Q: What is the target, and where does the binder sit?

A: It is a DUF6894 family protein from Phyllobacteriaceae, possibly just one domain of it. The binder, a nanobody, is modelled against a site made of helices, a strand and loops, where acidic side chains flank a hydrophobic patch. All structures and effects here come from computation, and no experiment confirms them.

Q: The target sequence is: MPRYFFHIDNGSQAPDPEGTEMSGVDEARAEAISLAGAVLRELDGAFWHQGSPWTMHVTDERNRLLFSLHFGAEVPTGEVTYRPRGGKDD

The starting nanobody is: QVQLQQSGGGLVQAGGSLRLSCAASGRNFRRYSFGWFRQAPGKEREFVGGIISSDGSTTYADSVRGRFTISRDDAKATVYLQMNSLKPEDTAVYYCATVADPRYIRRENFYVIWGQGTQVTVSS

Structure prediction before any mutation:
Amino acid sequence: MPRYFFHIDNGSQAPDPEGTEMSGVDEARAEAISLAGAVLRELDGAFWHQGSPWTMHVTDERNRLLFSLHFGAEVPTGEVTYRPRGGKDD
Amino acid sequence: QVQLQQSGGGLVQAGGSLRLSCAASGRNFRRYSFGWFRQAPGKEREFVGGIISSDGSTTYADSVRGRFTISRDDAKATVYLQMNSLKPEDTAVYYCATVADPRYIRRENFYVIWGQGTQVTVSS
Repeated sequence: MPRYFFHIDNGSQAPDPEGTEMSGVDEARAEAISLAGAVLRELDGAFWHQGSPWTMHVTDERNRLLFSLHFGAEVPTGEVTYRPRGGKDD
Repeated sequence: QVQLQQSGGGLVQAGGSLRLSCAASGRNFRRYSFGWFRQAPGKEREFVGGIISSDGSTTYADSVRGRFTISRDDAKATVYLQMNSLKPEDTAVYYCATVADPRYIRRENFYVIWGQGTQVTVSS
């Protein structure tokens, strides 16, 4: 079975030296999403204090980058009113 | 935000006991699964044991099974490592940490929040 490596970087690198055997890249994508959700839930409010986006890089046995996940937040610098599509201006 | 503050280390003679504490600050302590790791001088950090939030079940590395016990106190938001029958090879810096997904409780790279470390020294 192919082996996939889930490397996490949230300002501090946490490489995956062991990897996990999976049936293929579709399973690796599903697992990457599941892991990302778990990590983000555990970070909770601490996410706002790390100073960098959260990323995950998934590689194969030859260390080829297959895909990456990115999670970041943006805070407006001024007053911005959220308006759902189709509404009127204030 | 969650922070882990460790305490309880020190010097002890072989055959003795110590209890390490890992106090969590922040909300949702009951949701977290925890692991204990240790790093001896010149060696890689290794898994010692862990406790799963959903059912309180524990798992241990073979080298400590039967001698170490992990427990949690939800009221104090604290995880403990009770170390009995200590040996000189148990000498290390001990770390507690939270794991994002308890399926990976033995996998160091999936741990998110780490304590500062506590030195344990076992003299012969």

Numbering each chain sequentially, without an antibody scheme, how do they meet?

A: The binder's CDR3 covers target Phe6, Ile8, Leu35, Val39 and Leu43 and reaches the acids Asp16, Glu18, Glu31 and Glu42. In CDR1, Arg27 pairs with target Asp44. This design is the first reference, the best so far, on which each variant is built and against which it is judged.

Q: What does N28A/R107T do? Binder Asn28, in CDR1, has no steady contact. Arg107, in CDR3, forms salt bridges with target Asp16 and Glu18 and hydrogen bonds to Thr20 and the Gly19 backbone.

A: It is predicted to diminish binding, and the variant cannot be placed reliably on the target. Losing arginine's charge and reach is the likely cause, though the changes are not separated.

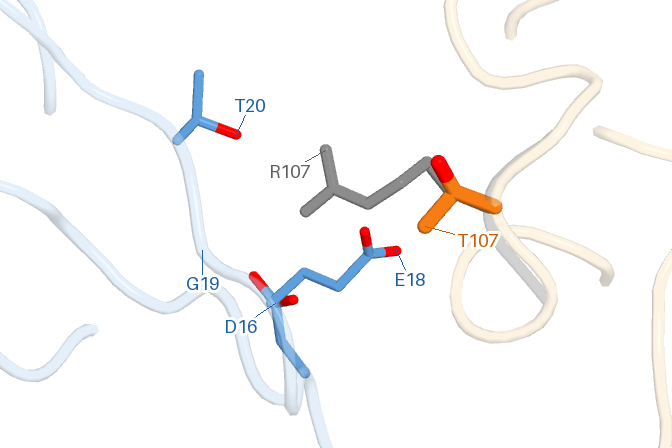
R107T, laid onto the earlier design's pose near target Asp16, Glu18, Gly19 and Thr20, with the old side chain gray, the new one orange and target residues blue. The close-ups each come from a single predicted structure, whose polar contacts are dashed; some don't hold up in repeat predictions, and the text doesn't count them.

Q: And Y32K? Binder Tyr32, in CDR1, rests against target Glu42.

A: The modelled interaction gets much stronger, and this becomes the reference. Lys32 forms a salt bridge with Glu42. Binder Thr98 also packs against that glutamate, while Ala100 loses its backbone hydrogen bond to it. A positive charge probably suits the carboxylate better than an aromatic ring.

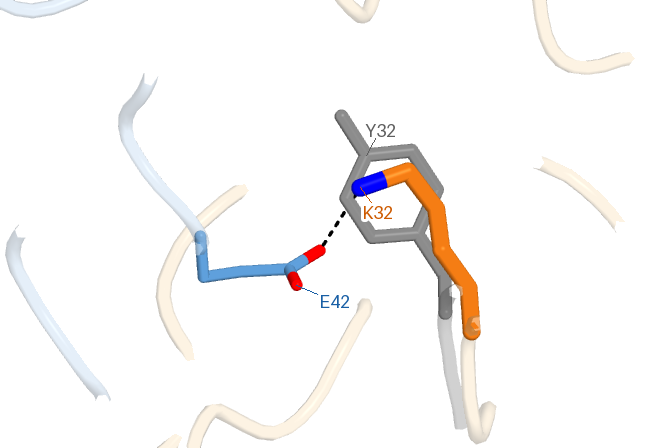
Y32K beside target Glu42.

Q: What about K32R/N109Q? Binder Lys32 pairs with Glu42, and Asn109, in CDR3, lies against target Ala14, Pro15 and Asp16.

A: Predicted binding is essentially unchanged, so the reference stays. Arg32 bridges to both Glu42 and Asp44, while Gln109 hydrogen bonds to Asp16 but leaves Pro15. Both changes preserve the side chain's chemistry and may simply be tolerated, or their effects may cancel.

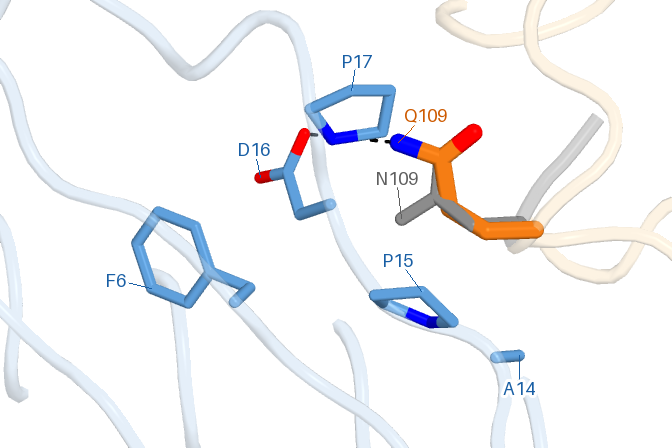
N109Q with target Phe6, Ala14, Pro15, Asp16 and Pro17.

Q: Binder Phe110, in CDR3, touches target Phe6, Ile8 and Leu35. How does F110L fare?

A: It is predicted to bind more tightly and is carried forward. Leu110 touches only Leu35, but neighboring Asn109 gains a hydrogen bond to the target's Ala14 backbone. The smaller side chain may let the loop settle more comfortably.

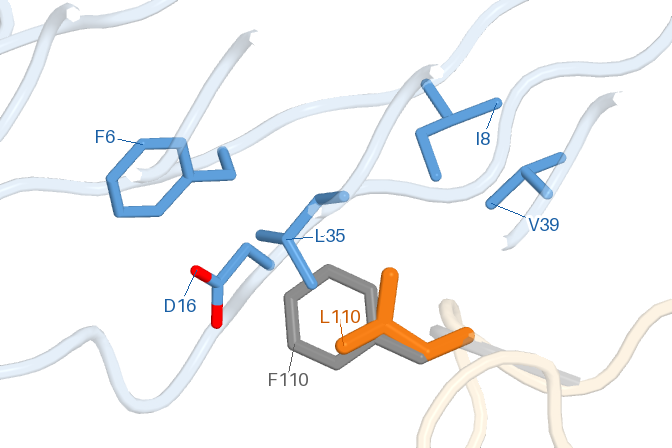
F110L with target Phe6, Ile8, Asp16, Leu35 and Val39.

Q: What happens with R103L/Y104W in CDR3? Binder Arg103 forms a salt bridge with target Glu31, while Tyr104 hydrogen bonds to it and packs against it and Leu35.

A: The pair is computed to be strongly unfavorable and is dropped. Leu103 makes no lasting contact. Trp104 keeps tyrosine's contacts and adds target Thr20, but binder Arg107 loses its bond to Gly19. The missing salt bridge, the bulkier ring or both could be responsible.

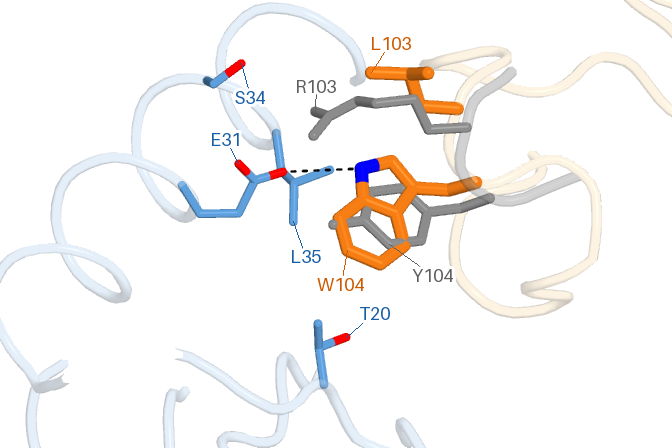
R103L/Y104W with target Thr20, Glu31, Ser34 and Leu35.

Q: And I113M? Binder Ile113, at the end of CDR3, only grazes target Glu42.

A: The modelled interaction stays about level, and isoleucine is kept. Met113 reaches target Ala46, but this peripheral contact appears to add little.

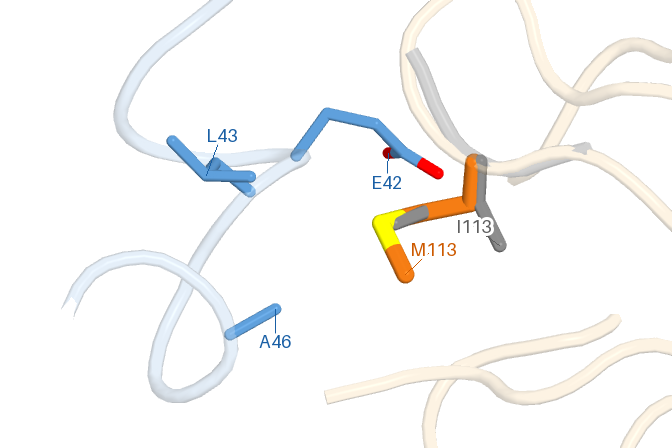
I113M with target Glu42, Leu43 and Ala46.

Q: What does K32Y do, replacing the binder lysine that pairs with target Glu42?

A: It is predicted to diminish binding sharply, so lysine stays. Tyr32 merely leans on Glu42, and binder Arg31 comes near the like charge of target Arg41. This reversal supports the value of a salt bridge here.

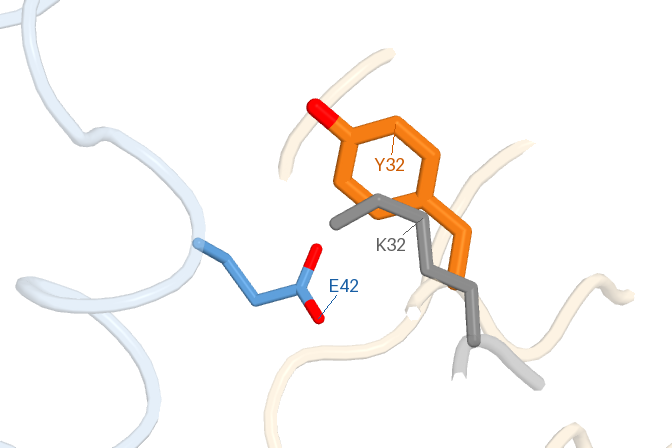
K32Y beside target Glu42.

Q: How about R107H? Binder Arg107 engages the target loop at Asp16, Glu18, Gly19 and Thr20.

A: This variant is predicted to bind far more weakly and is set aside. His107 touches and hydrogen bonds to Glu18 alone, and binder Asn109 loses its bond to Ala14. Histidine, shorter and mostly neutral, probably cannot replace the salt bridges.

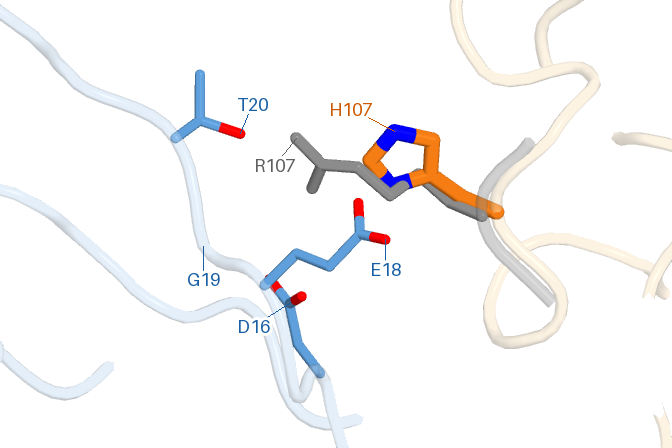
R107H with target Asp16, Glu18, Gly19 and Thr20.

Q: And N28D/V99L? Binder Asn28 has no steady partner, and Val99, in CDR3, just brushes target Glu42.

A: The pair is predicted to boost binding and becomes the reference. Neither new residue holds a target contact, though binder Asp101 now packs against Leu35. The contacts do not explain the gain well, and neither change can be credited alone.

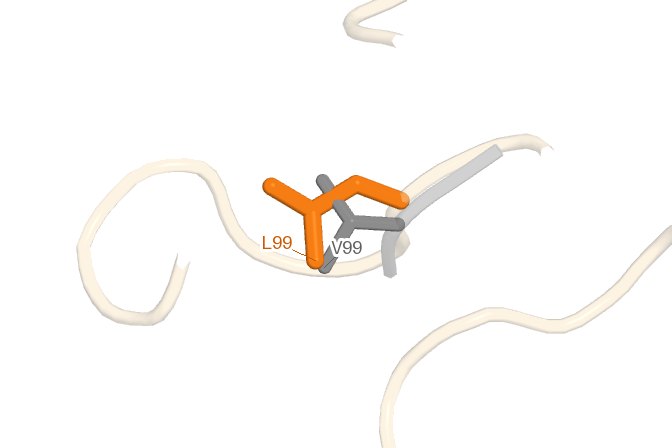
V99L, with no target residue close enough to be drawn.

Q: What comes of R107L/V112W? Binder Arg107 holds the acidic loop, and Val112, in CDR3, sits against target Val39, Glu42 and Leu43.

A: The modelled interaction gets much weaker, with no dependable pose, so the reference stands. Leucine cannot form salt bridges, and tryptophan may be too large for valine's place. Either could be at fault.

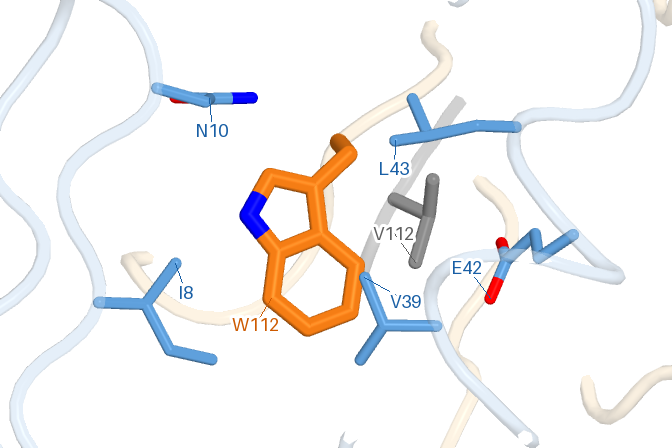
V112W with target Ile8, Asn10, Val39, Glu42 and Leu43.

Q: What about Y104R/L110F? Binder Tyr104 hydrogen bonds to target Glu31, and both it and Leu110 touch Leu35.

A: This is computed to be highly unfavorable and is not kept. Arg104 forms a salt bridge with Glu31 but leaves Leu35. Phe110 touches Phe6, Ile8, Asp16 and Leu35, while binder Asn109 loses the hydrogen bonds it has in the reference to the Phe6 and Ala14 backbones. Those losses may outweigh the new contacts.

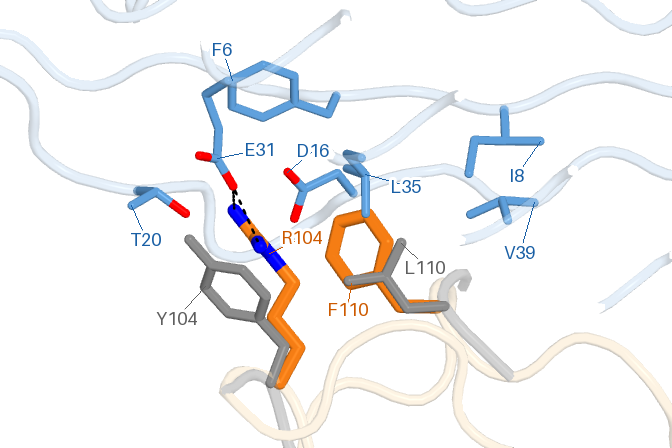
Y104R/L110F with target Phe6, Ile8, Asp16, Thr20, Glu31, Leu35 and Val39.

Q: And L110F alone, where the binder's leucine touches target Leu35?

A: It is predicted to bind much more weakly, so leucine remains. Phe110 adds Phe6 and Ile8, and binder Gln1 hydrogen bonds to His49, but Asn109 loses its Ala14 bond and Asp101 leaves Leu35. The ring seems to hinder its neighbors. Since this change is so costly alone, the previous variant says little about Arg104.

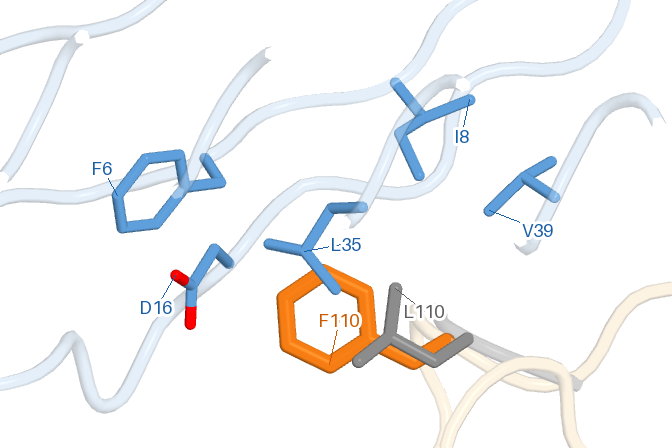
L110F with target Phe6, Ile8, Asp16, Leu35 and Val39.

Q: Binder Val112 lies against target Val39, Glu42 and Leu43. What does V112N do?

A: It is predicted to diminish binding greatly, and valine is retained. Asn112 hydrogen bonds to Glu42 and still touches Val39, but loses Leu43. Despite some new contacts elsewhere, the binder's Lys32 salt bridge disappears and Leu110 leaves Leu35. A polar amide probably suits this hydrophobic spot poorly and disturbs the arrangement around Glu42.

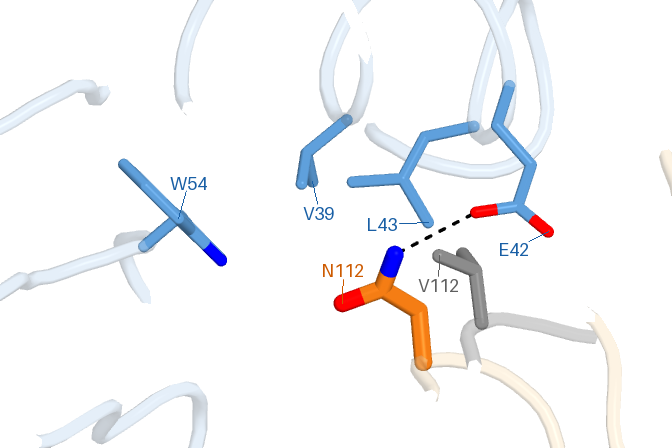
V112N with target Val39, Glu42, Leu43 and Trp54.

Q: And N109L? Binder Asn109 hydrogen bonds to the target backbone at Phe6 and Ala14 and packs along Ala14, Pro15 and Asp16.

A: The modelled interaction gets far weaker, leaving the reference in place. Leu109 touches only Asp16, and binder Asp101 loses Leu35. Leucine is similar in size but lacks the amide, which suggests that the hydrogen bonds matter.

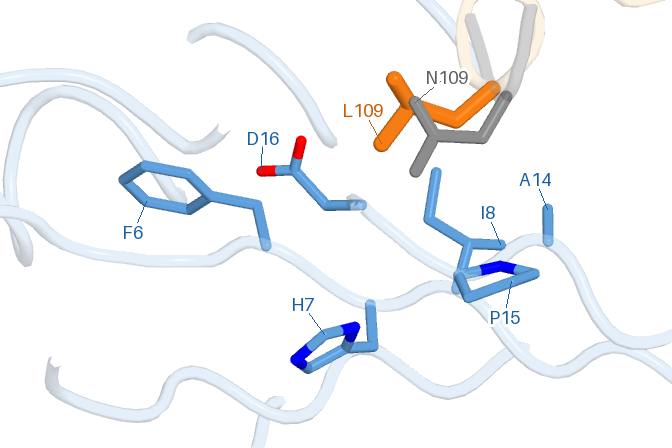
N109L with target Phe6, His7, Ile8, Ala14, Pro15 and Asp16.

Q: How does R107K fare? Binder Arg107 bridges to target Asp16 and Glu18 and hydrogen bonds to Gly19 and Thr20.

A: It is computed to be roughly neutral, and arginine stays. Lys107 loses Glu18 but keeps the other partners, and binder Gln1 gains a hydrogen bond to the Ala46 backbone. Set beside histidine, this suggests that length and positive charge are what count.

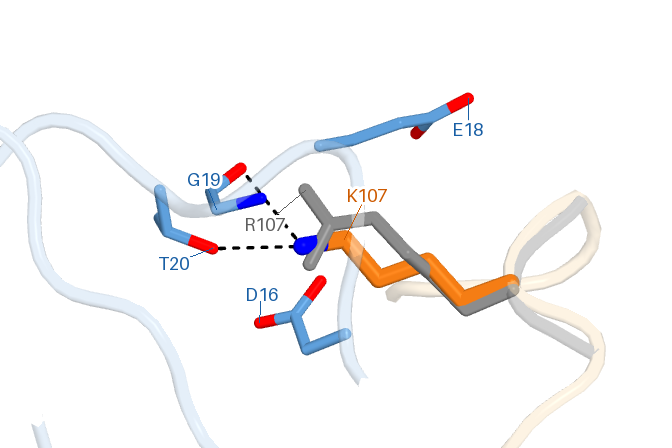
R107K with target Asp16, Glu18, Gly19 and Thr20.

Q: And R27H/V112W? Binder Arg27 pairs with target Asp44, and Val112 touches Val39, Glu42 and Leu43.

A: The variant is predicted to bind far more weakly and is discarded. Its position on the target is uncertain. Both Trp112 variants share that problem, which hints at crowding, but each also removes an arginine that forms a salt bridge.

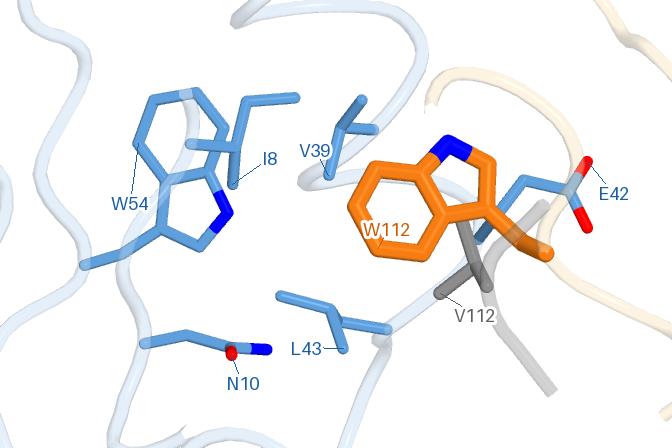
V112W with target Ile8, Asn10, Val39, Glu42, Leu43 and Trp54.

Q: Which design is best overall?

A: The one carrying N28D/Y32K/V99L/F110L. It has a confidently modelled interface and is predicted to bind much more tightly than the start. Its sequence is: QVQLQQSGGGLVQAGGSLRLSCAASGRDFRRKSFGWFRQAPGKEREFVGGIISSDGSTTYADSVRGRFTISRDDAKATVYLQMNSLKPEDTAVYYCATLADPRYIRRENLYVIWGQGTQVTVSS

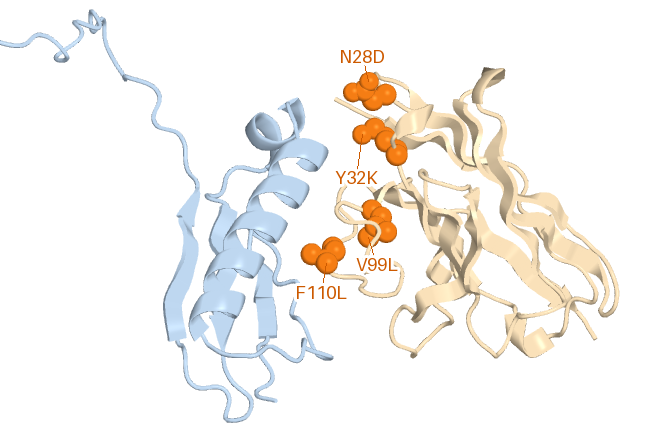
The whole final complex, with the target pale blue, the binder pale orange and side chains that differ from the start as orange spheres.

Q: What does this target want from a binder?

A: The predictions favor long, positively charged side chains facing its acids: lysine, or possibly arginine, at binder position 32 for Glu42, and arginine or lysine at 107 for the Asp16 loop. Binder Arg27 pairs with Asp44, and Arg103 and Tyr104 engage Glu31, though none of these is changed alone.

On the hydrophobic patch, they favor modest aliphatic side chains, with Leu110 against target Leu35 and Val112 against Val39 and Leu43. Binder position 109 appears to need a polar side chain such as asparagine, which can hydrogen bond to the target backbone. Asp28 and Leu99 are favored as a pair, for unclear reasons.

The predictions argue against tyrosine at 32, histidine at 107, leucine at 109, phenylalanine at 110, and asparagine or probably tryptophan at 112. Extra contacts from a larger side chain are no advantage in these models when they cost its neighbors their hydrogen bonds.